# Mutational analysis of a minibinder against a Clostridium SIS domain-containing protein

The starting design is an 88-residue helical minibinder that meets its target, a Clostridium SIS domain-containing protein, through its second and third helices, the loop between them and its C-terminal end.

Target sequence: MEIMKERDFYDVFELVEKADKNYVYGSGAVQKNAAKDLKRSMIFGNKLIYVIEGREETNIILDALSSKDIFFLLSLSGNNLFMNEFAQKLKEKDVKIISITQVGNNELASISDISLQFYTHPISVGENKTKLYSTTQFFLINQILLLKYLEYR

Starting binder sequence: MQEENAEKLQKIYDEYKAKFEASGPNVDLRIKMIEAVFKSTAKSLIRFPDFGEAIIDVFRQLADAILAIADDESLEELISLMFQPKDD

This is the structural model for those sequences.
């Protein structure tokens, strides 16, 4: 993204309002916390989002899903194997997918009907200079989604 | 409004960075943490200009959390809440 560009989220909220049920699933521990945070935030907008917490629940819910449902999928890399297999199964059922990932080309974003992306910056820690990436933007996006949703409805 | 919010964010970042240099555990790591959050937040100000005050407030809350760390155990816990390896 080379220039400053505003995002309005109208596309997201049209899907959210038209859906029978809204669901959210996070790939890893931080993403699962962010999924719960999205549910909590949207309650203030009077919109219920169902959190699917574990891999076993994703298999169970698939039988109940239809093209009238949407799924928020949260992944930092967008290349988590299980997440992307689940996304493909959602696509086969015509479930709409809204993904939240870091900026860049990734498989989850390419599968998704709407891809929301954020920039993250790493730190290097320890003797091996292991890179850790900031995940606070998941929670910031959740807050912005709520504020924009309150404007929308 | 974007330039005003960017300048405000930079000022807040500089103030917190100076506070970290004065005290607390593992100053270098905490400075790296707030710098990463600052750079990420600055990009959010560009993407969501109408929410600049809310974005800056979130940054201030995160900076306060990093500043409040009193020992290495609490710092390690905060890192696990705010950061992760690229692969999730």
């Amino acid at each position: 993204m080379e220039i400053m560009k505003e995002r309005d989220f109208y596309d997201v909220f049209e899907l959210v309002e038209k859906a029978d049920k809204n669901y959210v699933y996070g790939s890893g521990a931080v993403q699962k916390n962010a999924a719960k945070d999205l549910k909590r935030s949207m309650i203030f907008g009077n919109k219920l989002i169902y959190v699917i917490e574990g891999r076993e629940e994703t298999n169970i819910i698939l039988d109940a899903l239809s093209s009238k449902d949407i799924f928020f999928l949260l992944s930092l890399s967008g290349n988590n194997l299980f997440m992307n297999e689940f996304a493909q199964k959602l696509k086969e059922k015509d479930v709409k997918i809204i993904s939240i990932t870091q900026v860049g080309n990734n498989e989850l974003a390419s599968i998704s009907d709407i891809s929301l992306q954020f920039y993250t910056h790493p730190i290097s820690v320890g003797e091996n200079k292991t890179k850790l990436y900031s995940t606070t933007q998941f929670f910031l996006i959740n807050q912005i989604l709520l504020l924009k949703y309150l404007e929308y409805r | 409004m974007q330039e005003e919010n960017a300048e405000k964010l930079q000022k807040i970042y500089d103030e917190y960075k100076a506070k970290f240099e004065a005290s607390g555990p593992n100053v270098d790591l905490r400075i790296k943490m707030i710098e990463a959050v600052f750079k990420s937040t600055a990009k959010s100000l560009i993407r969501f200009p109408d929410f600049g005050e809310a974005i800056i407030d979130v940054f201030r809350q995160l900076a306060d959390a990093i500043l409040a760390i009193a020992d290495d155990e609490s710092l390690e816990e905060l890192i696990s809440l705010m950061f992760q390896p690229k692969d999730d």

Binder helix 2 runs past target Tyr119, His121 and Gln137. The following loop and helix 3 cover a target helix bearing Thr136, Leu140, Ile144 and Lys148. Binder residues 82 to 84 lie along target residues 132 to 136, and the terminal Asp88 hydrogen bonds to target Ser27, Ser75 and Ser77.

All structures and binding outcomes here are in silico predictions, not measurements. Each variant is built on, and compared with, the best design so far, called the incumbent.

## 1. L62H

Leu62, in binder helix 3, packs against target Thr136. L62H is predicted to strengthen binding, and the variant becomes the incumbent. Histidine keeps the same contact, while binder Leu29 now reaches target Val125 and binder Ser40 bonds to the backbone of target Tyr119. A polar ring may suit the threonine's surroundings better than leucine, although the local contacts do not explain the gain.

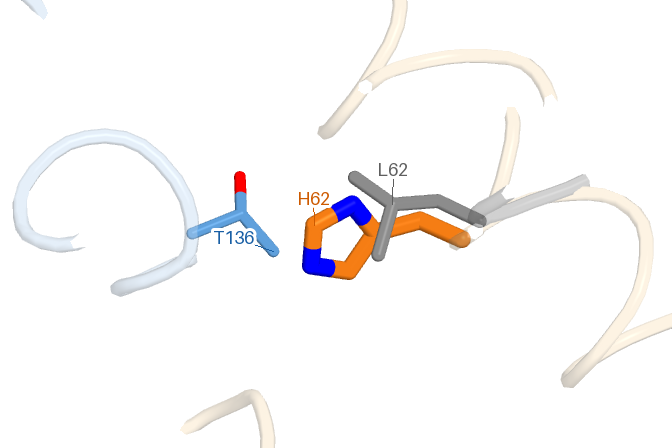
L62H beside target Thr136, with the old side chain in gray, the new one in orange and target residues in blue. The close-ups each come from a single predicted structure, whose polar contacts are dashed; the discussion ignores those that don't recur across predictions.

## 2. K39Q, R47D and H62T

In binder helix 2, Lys39 rests on target His121, while Arg47 touches target Met4 and Arg7 and bonds to the backbones of Arg7 and Gln117. Binder His62 sits on target Thr136. Modelled target engagement falls with these mutations, and the incumbent stays. Gln39 retains its contact, but Asp47 only grazes Met4 and Thr62 hardly reaches Thr136. Both shorter side chains may leave gaps, though their effects cannot be separated.

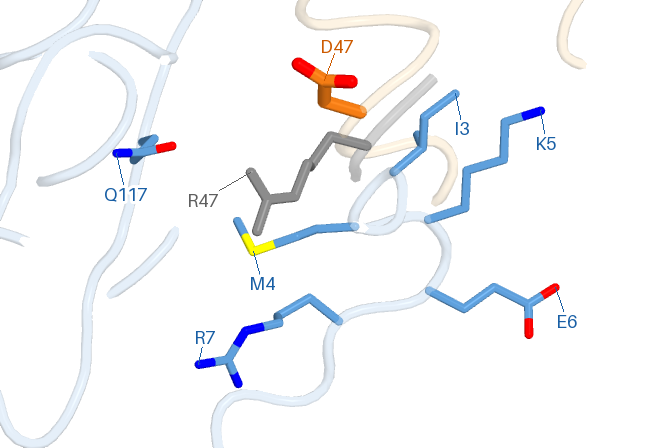
R47D with target residues Ile3 to Arg7 and Gln117.

## 3. K43E, S44L and F83L

Binder Lys43 lies against target Met1, Met4, Tyr119 and His121, and binder Ser44 hydrogen bonds to target Gln137. In the binder's tail, Phe83 covers target Ile123 and Leu132 to Ser134. Under these mutations, predicted binding is far worse, and none is kept. Glu43 exchanges broad packing for a hydrogen bond to His121, Leu44 gives up the Gln137 bond and touches target Leu140, and Leu83 loses Tyr133. Any of these losses could contribute.

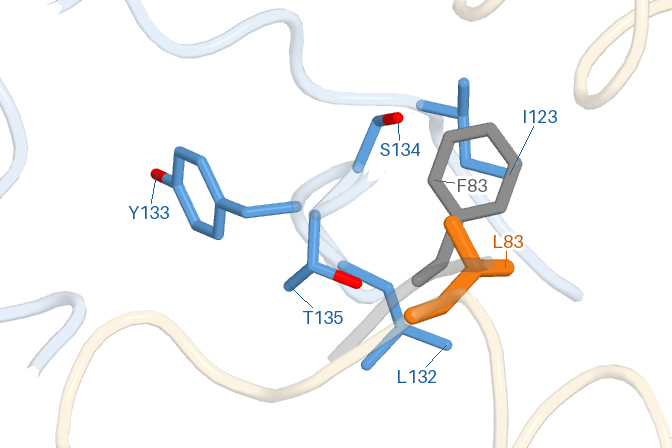
F83L with target Ile123 and Leu132 to Thr135.

## 4. A36L, L81Y and P85D

Binder Ala36, in helix 2, packs against target His121. Binder Leu81, in helix 4, just brushes target Val30 and Thr135, and Pro85 in the tail rests on target Leu132. The combination sharply lowers predicted affinity and is discarded. The modelled complex is too uncertain for new contacts to be read. Crowding where the small alanine meets His121 is one possibility, but no single mutation can be blamed.

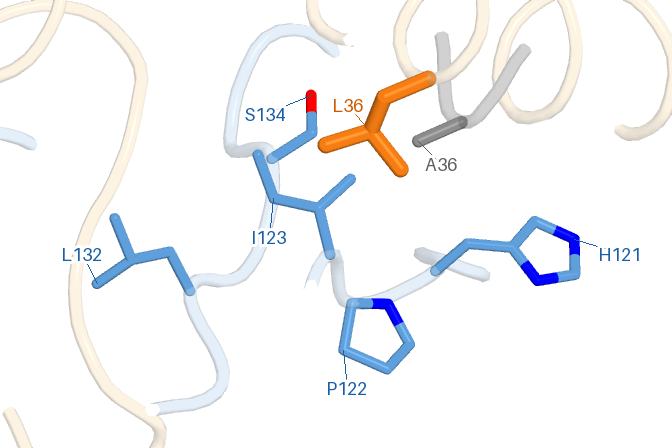
A36L with target His121, Pro122, Ile123, Leu132 and Ser134.

## 5. V58H

Val58, in binder helix 3, contacts target Leu140. V58H is expected to make a tighter binder and joins L62H in the incumbent. His58 still touches Leu140 and also reaches target Thr136, packing against it and forming a hydrogen bond. The longer, partly polar side chain probably fits this boundary between a hydrocarbon and a hydroxyl better than valine does.

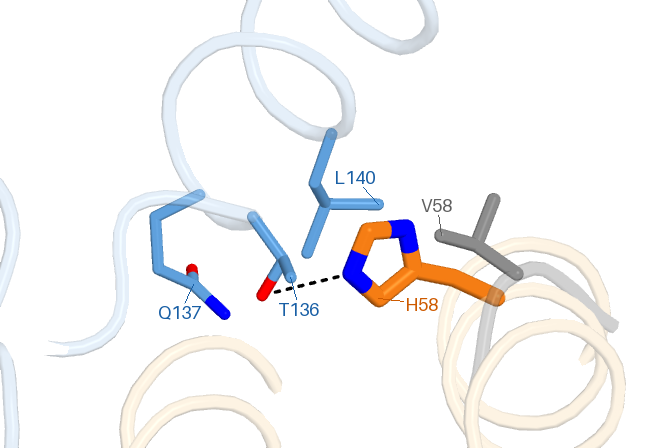
V58H with target Thr136, Gln137 and Leu140.

## 6. S40N

Ser40, in binder helix 2, bonds to the backbone of target His121 and packs against target Gln137. S40N yields a looser binder in the prediction and is not retained. Asparagine keeps the His121 bond and adds packing on target Tyr119 and Thr120 and hydrogen bonds to Ser134 and Gln137. These extra contacts do not account for a loss. The site may be too snug for the larger amide to fit without strain.

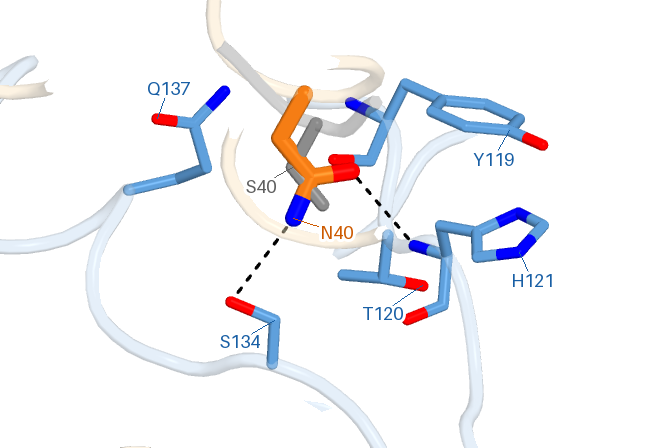
S40N with target Tyr119, Thr120, His121, Ser134 and Gln137.

## 7. R47Q

Binder Arg47, at the end of helix 2, packs against target Arg7 and shares a backbone hydrogen bond with it, bringing like charges together. R47Q strengthens computed binding and is carried forward. Glutamine preserves that bond, packs against target Met4 and bonds to the backbone of target Gln117. It likely relieves repulsion while staying long enough to reach its neighbours. Aspartate in variant 2 also removed the positive charge but lacked this reach.

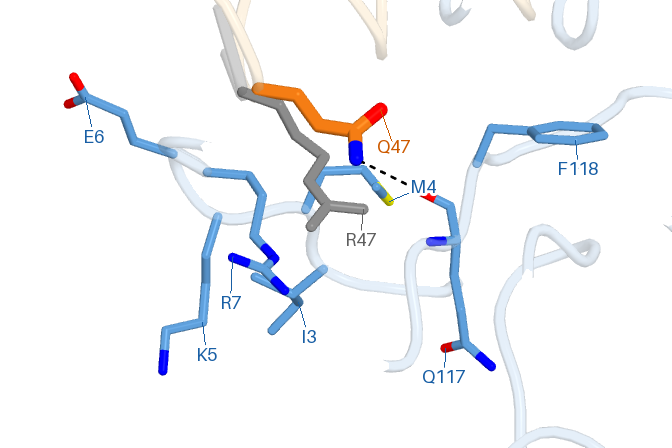
R47Q with target Ile3 to Arg7, Gln117 and Phe118.

## 8. F20I, V37E and F51D

Phe20, in binder helix 1, has no persistent target contact, and Val37, in helix 2, only skims target Ser134 and Thr136. Phe51, in the binder loop that follows, packs against target Ile144, Leu147 and Lys148. Predicted engagement improves, and all three mutations enter the incumbent.

Glu37 hydrogen bonds to Ser134 and Thr136. Asp51 loses Leu147 but keeps Ile144 and forms a salt bridge with Lys148. Ile20 remains out of contact. Matching carboxylates to hydroxyls and to a lysine plausibly helps, but none of the mutations is tested alone.

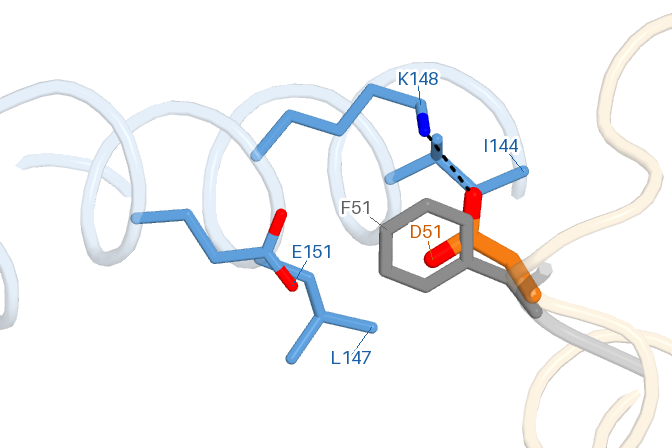
F51D with target Ile144, Leu147, Lys148 and Glu151.

## 9. K32E

Lys32, in binder helix 2, packs against target Ile123. Under K32E, predicted binding is essentially unaffected, so lysine stays. Glutamate maintains the packing and adds a hydrogen bond to the backbone of target Ser124. The tolerated charge reversal suggests that the aliphatic stem matters more here than the tip.

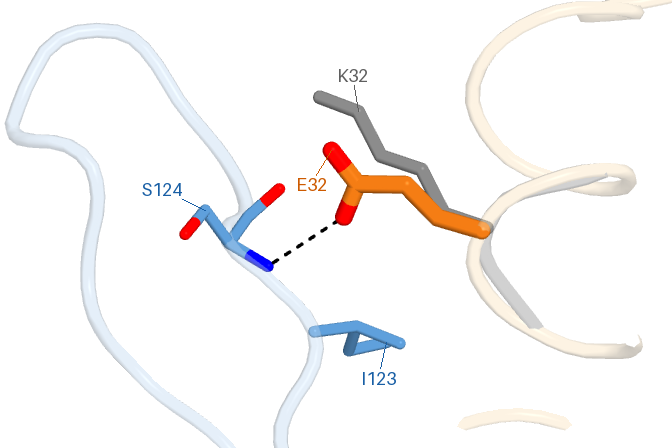
K32E with target Ile123 and Ser124.

## 10. E37F, A54I and M82V

Binder Glu37 hydrogen bonds to target Ser134 and Thr136, and Ala54, in helix 3, lightly touches target Leu140, Gln143 and Leu147. Binder Met82, in helix 4, bonds through its backbone to target Thr135 and packs against Thr136. Together the mutations lower predicted affinity, and the incumbent stands. Phe37 contacts the same partners without hydrogen bonding, Ile54 packs against Gln143 and Leu147, and Val82 keeps the methionine's contacts. Losing the glutamate's bonds is a plausible cause, though β-branched valine could also disturb its helix.

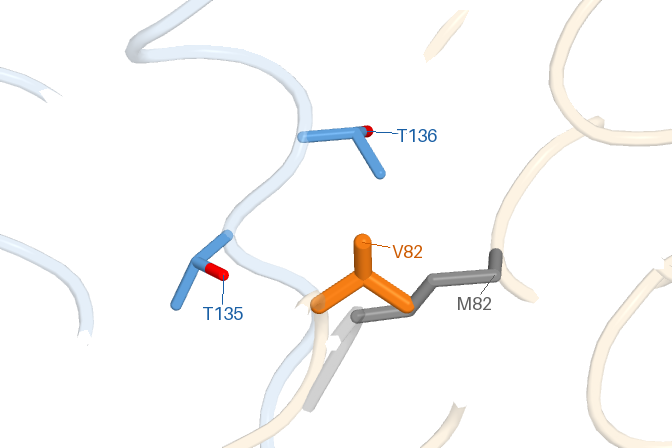
M82V with target Thr135 and Thr136.

## 11. P85L

Pro85, in the binder's tail, lies on target Leu132. P85L is expected to bind neither more tightly nor more loosely, and it is not adopted. Leucine makes the same contact, suggesting that a nonpolar side chain suffices without proline's rigid ring.

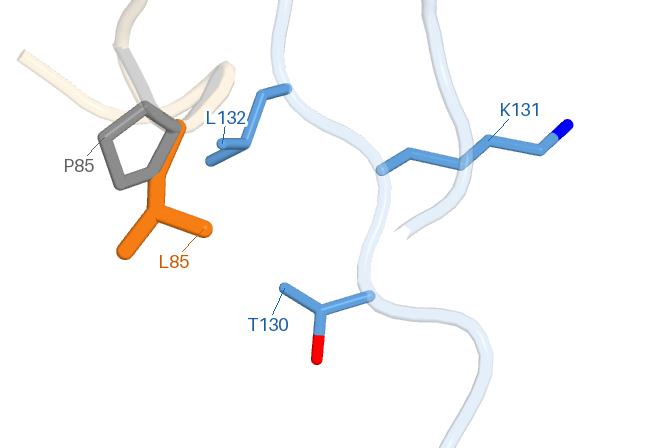
P85L with target Thr130, Lys131 and Leu132.

## 12. K86E

Binder Lys86, also in the tail, packs against target Tyr133. K86E yields a binder predicted to be about equivalent to the incumbent, which remains. Glutamate keeps Tyr133 and both packs against and hydrogen bonds to target Gln102. A bond this near the chain end may gain little over bonding to water.

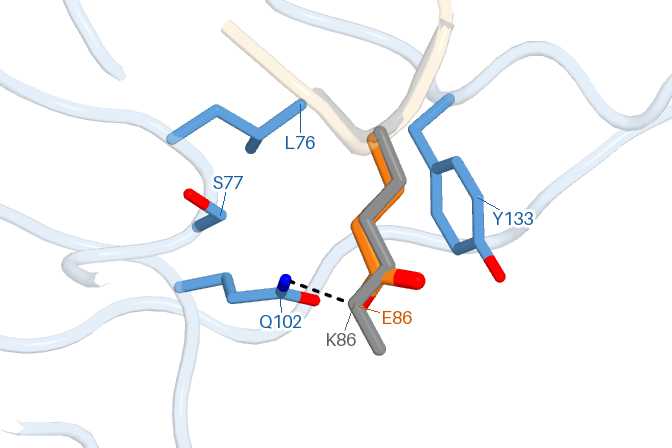
K86E with target Leu76, Ser77, Gln102 and Tyr133.

## 13. E37R, P49Q and Q84M

Binder Glu37 bonds to target Ser134 and Thr136, and the binder's loop residue Pro49 touches target Glu6. Binder Gln84 hydrogen bonds to target Gln31, packs against Leu76 and Thr135, and pairs backbones with Tyr133. These mutations weaken modelled binding and are dropped. Arg37 retains the bonds and adds one to target Gln137, Gln49 still touches Glu6, and Met84 keeps its other contacts but only packs against Gln31. That lost hydrogen bond, the reversed charge at 37 or a more flexible loop could be responsible.

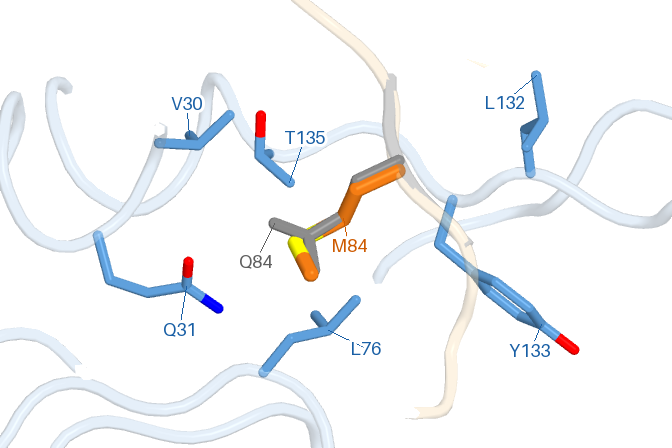
Q84M with target Val30, Gln31, Leu76, Leu132, Tyr133 and Thr135.

## 14. K32Q

Binder Lys32 rests on target Ile123. With K32Q, computed engagement is comparable to the incumbent's, and lysine is retained. Like glutamate, glutamine keeps Ile123 and bonds to the backbone of target Ser124, so charge appears unimportant here. Binder His58 loses its bond to target Thr136 without evident cost, hinting that its benefit does not rest on that bond alone.

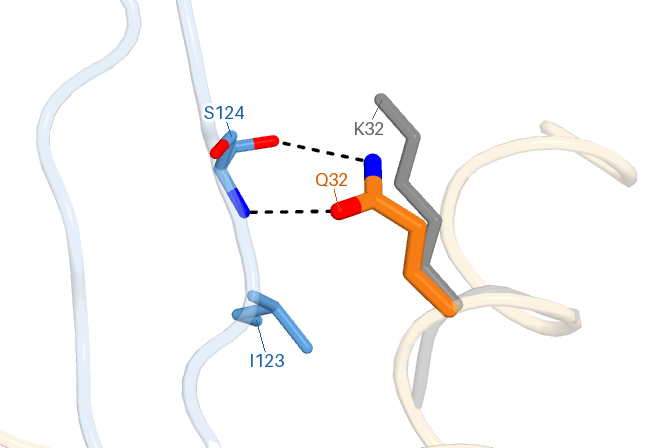
K32Q with target Ile123 and Ser124.

## 15. L81E

Leu81, in binder helix 4, makes only glancing contact with target Thr135. Under L81E, predicted binding is about the same, and the incumbent is unchanged. Glutamate merely brushes target Val30 and Thr135, so the position probably contributes little to the interface.

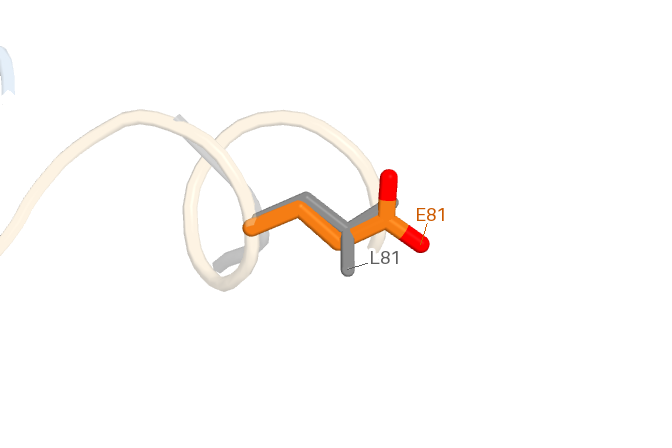
L81E, with no target residue near enough to be drawn.

## 16. E37D, I46W and K86W

Binder Glu37 bonds to target Ser134 and Thr136, Ile46 in binder helix 2 packs against target Met4, and binder Lys86 lies on target Tyr133. The combination greatly lowers predicted affinity and is set aside. The shorter Asp37 bonds only to Thr136, and Trp46 contacts target Met1 instead of Met4. Trp86 spreads over target Ser77, Gln102 and Tyr133, while binder Asp88 loses its bond to the Ser77 backbone. Reduced reach and added bulk may both contribute.

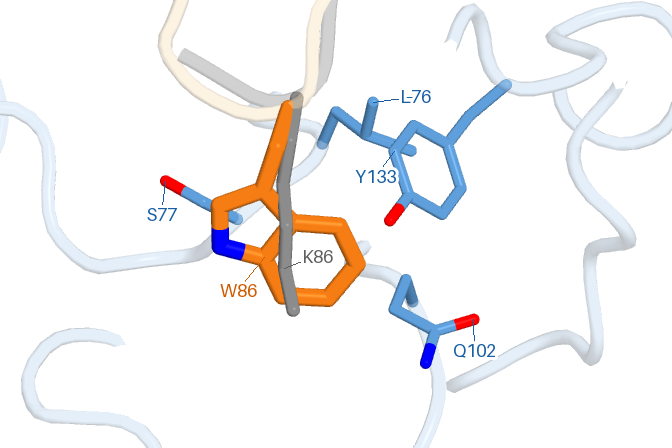
K86W with target Leu76, Ser77, Gln102 and Tyr133.

## 17. A54I

Ala54, in binder helix 3, sits at the fringe of target Leu140, Gln143 and Leu147. A54I is expected to leave binding about as tight as before, and alanine stays. Isoleucine only skims Leu140 and Gln143. Its neutrality alone suggests that the loss in variant 10 involves E37F or M82V.

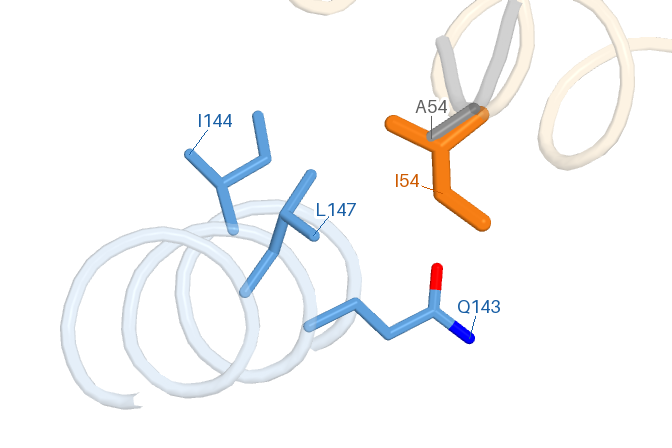
A54I with target Gln143, Ile144 and Leu147.

## The final design and what the target favors

The best design is variant 8, carrying F20I, V37E, R47Q, F51D, V58H and L62H. It is predicted to bind far better than the starting design, with a confidently modelled interface.

Final binder sequence: MQEENAEKLQKIYDEYKAKIEASGPNVDLRIKMIEAEFKSTAKSLIQFPDDGEAIIDHFRQHADAILAIADDESLEELISLMFQPKDD

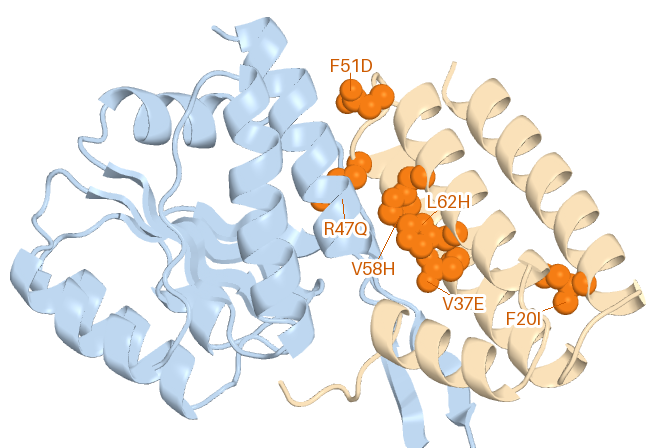
The final complex, with the target in pale blue, the binder in pale orange and side chains that differ from the start as orange spheres.

The best-isolated preferences in the predictions are for histidine at binder positions 58 and 62, around target Thr136, neutral glutamine at 47, beside target Arg7, and serine over asparagine at 40, against target His121. Glutamate at 37, facing target Ser134 and Thr136, and aspartate at 51, facing target Lys148, are favored as part of a group. Every variant replacing Glu37 fares worse, though each carries other mutations.

Binder Phe48 and Ile55 provide nonpolar cover for target Ile144, while Met82, Phe83, Gln84 and Asp88 anchor the C-terminal end through backbone pairing, aromatic packing and polar bonds. None is varied alone, so their importance is inferred mainly from structure. Binder positions 32, 54, 81, 85 and 86 tolerate the single mutations tried, without benefit.

The predictions argue against a positive charge beside target Arg7 and extra bulk at binder position 40. More tentatively, they disfavor shortening binder residues 37, 47 and 62, enlarging Ala36 or Ile46, and giving up the contacts of Lys43, Ser44, Phe83 or Gln84.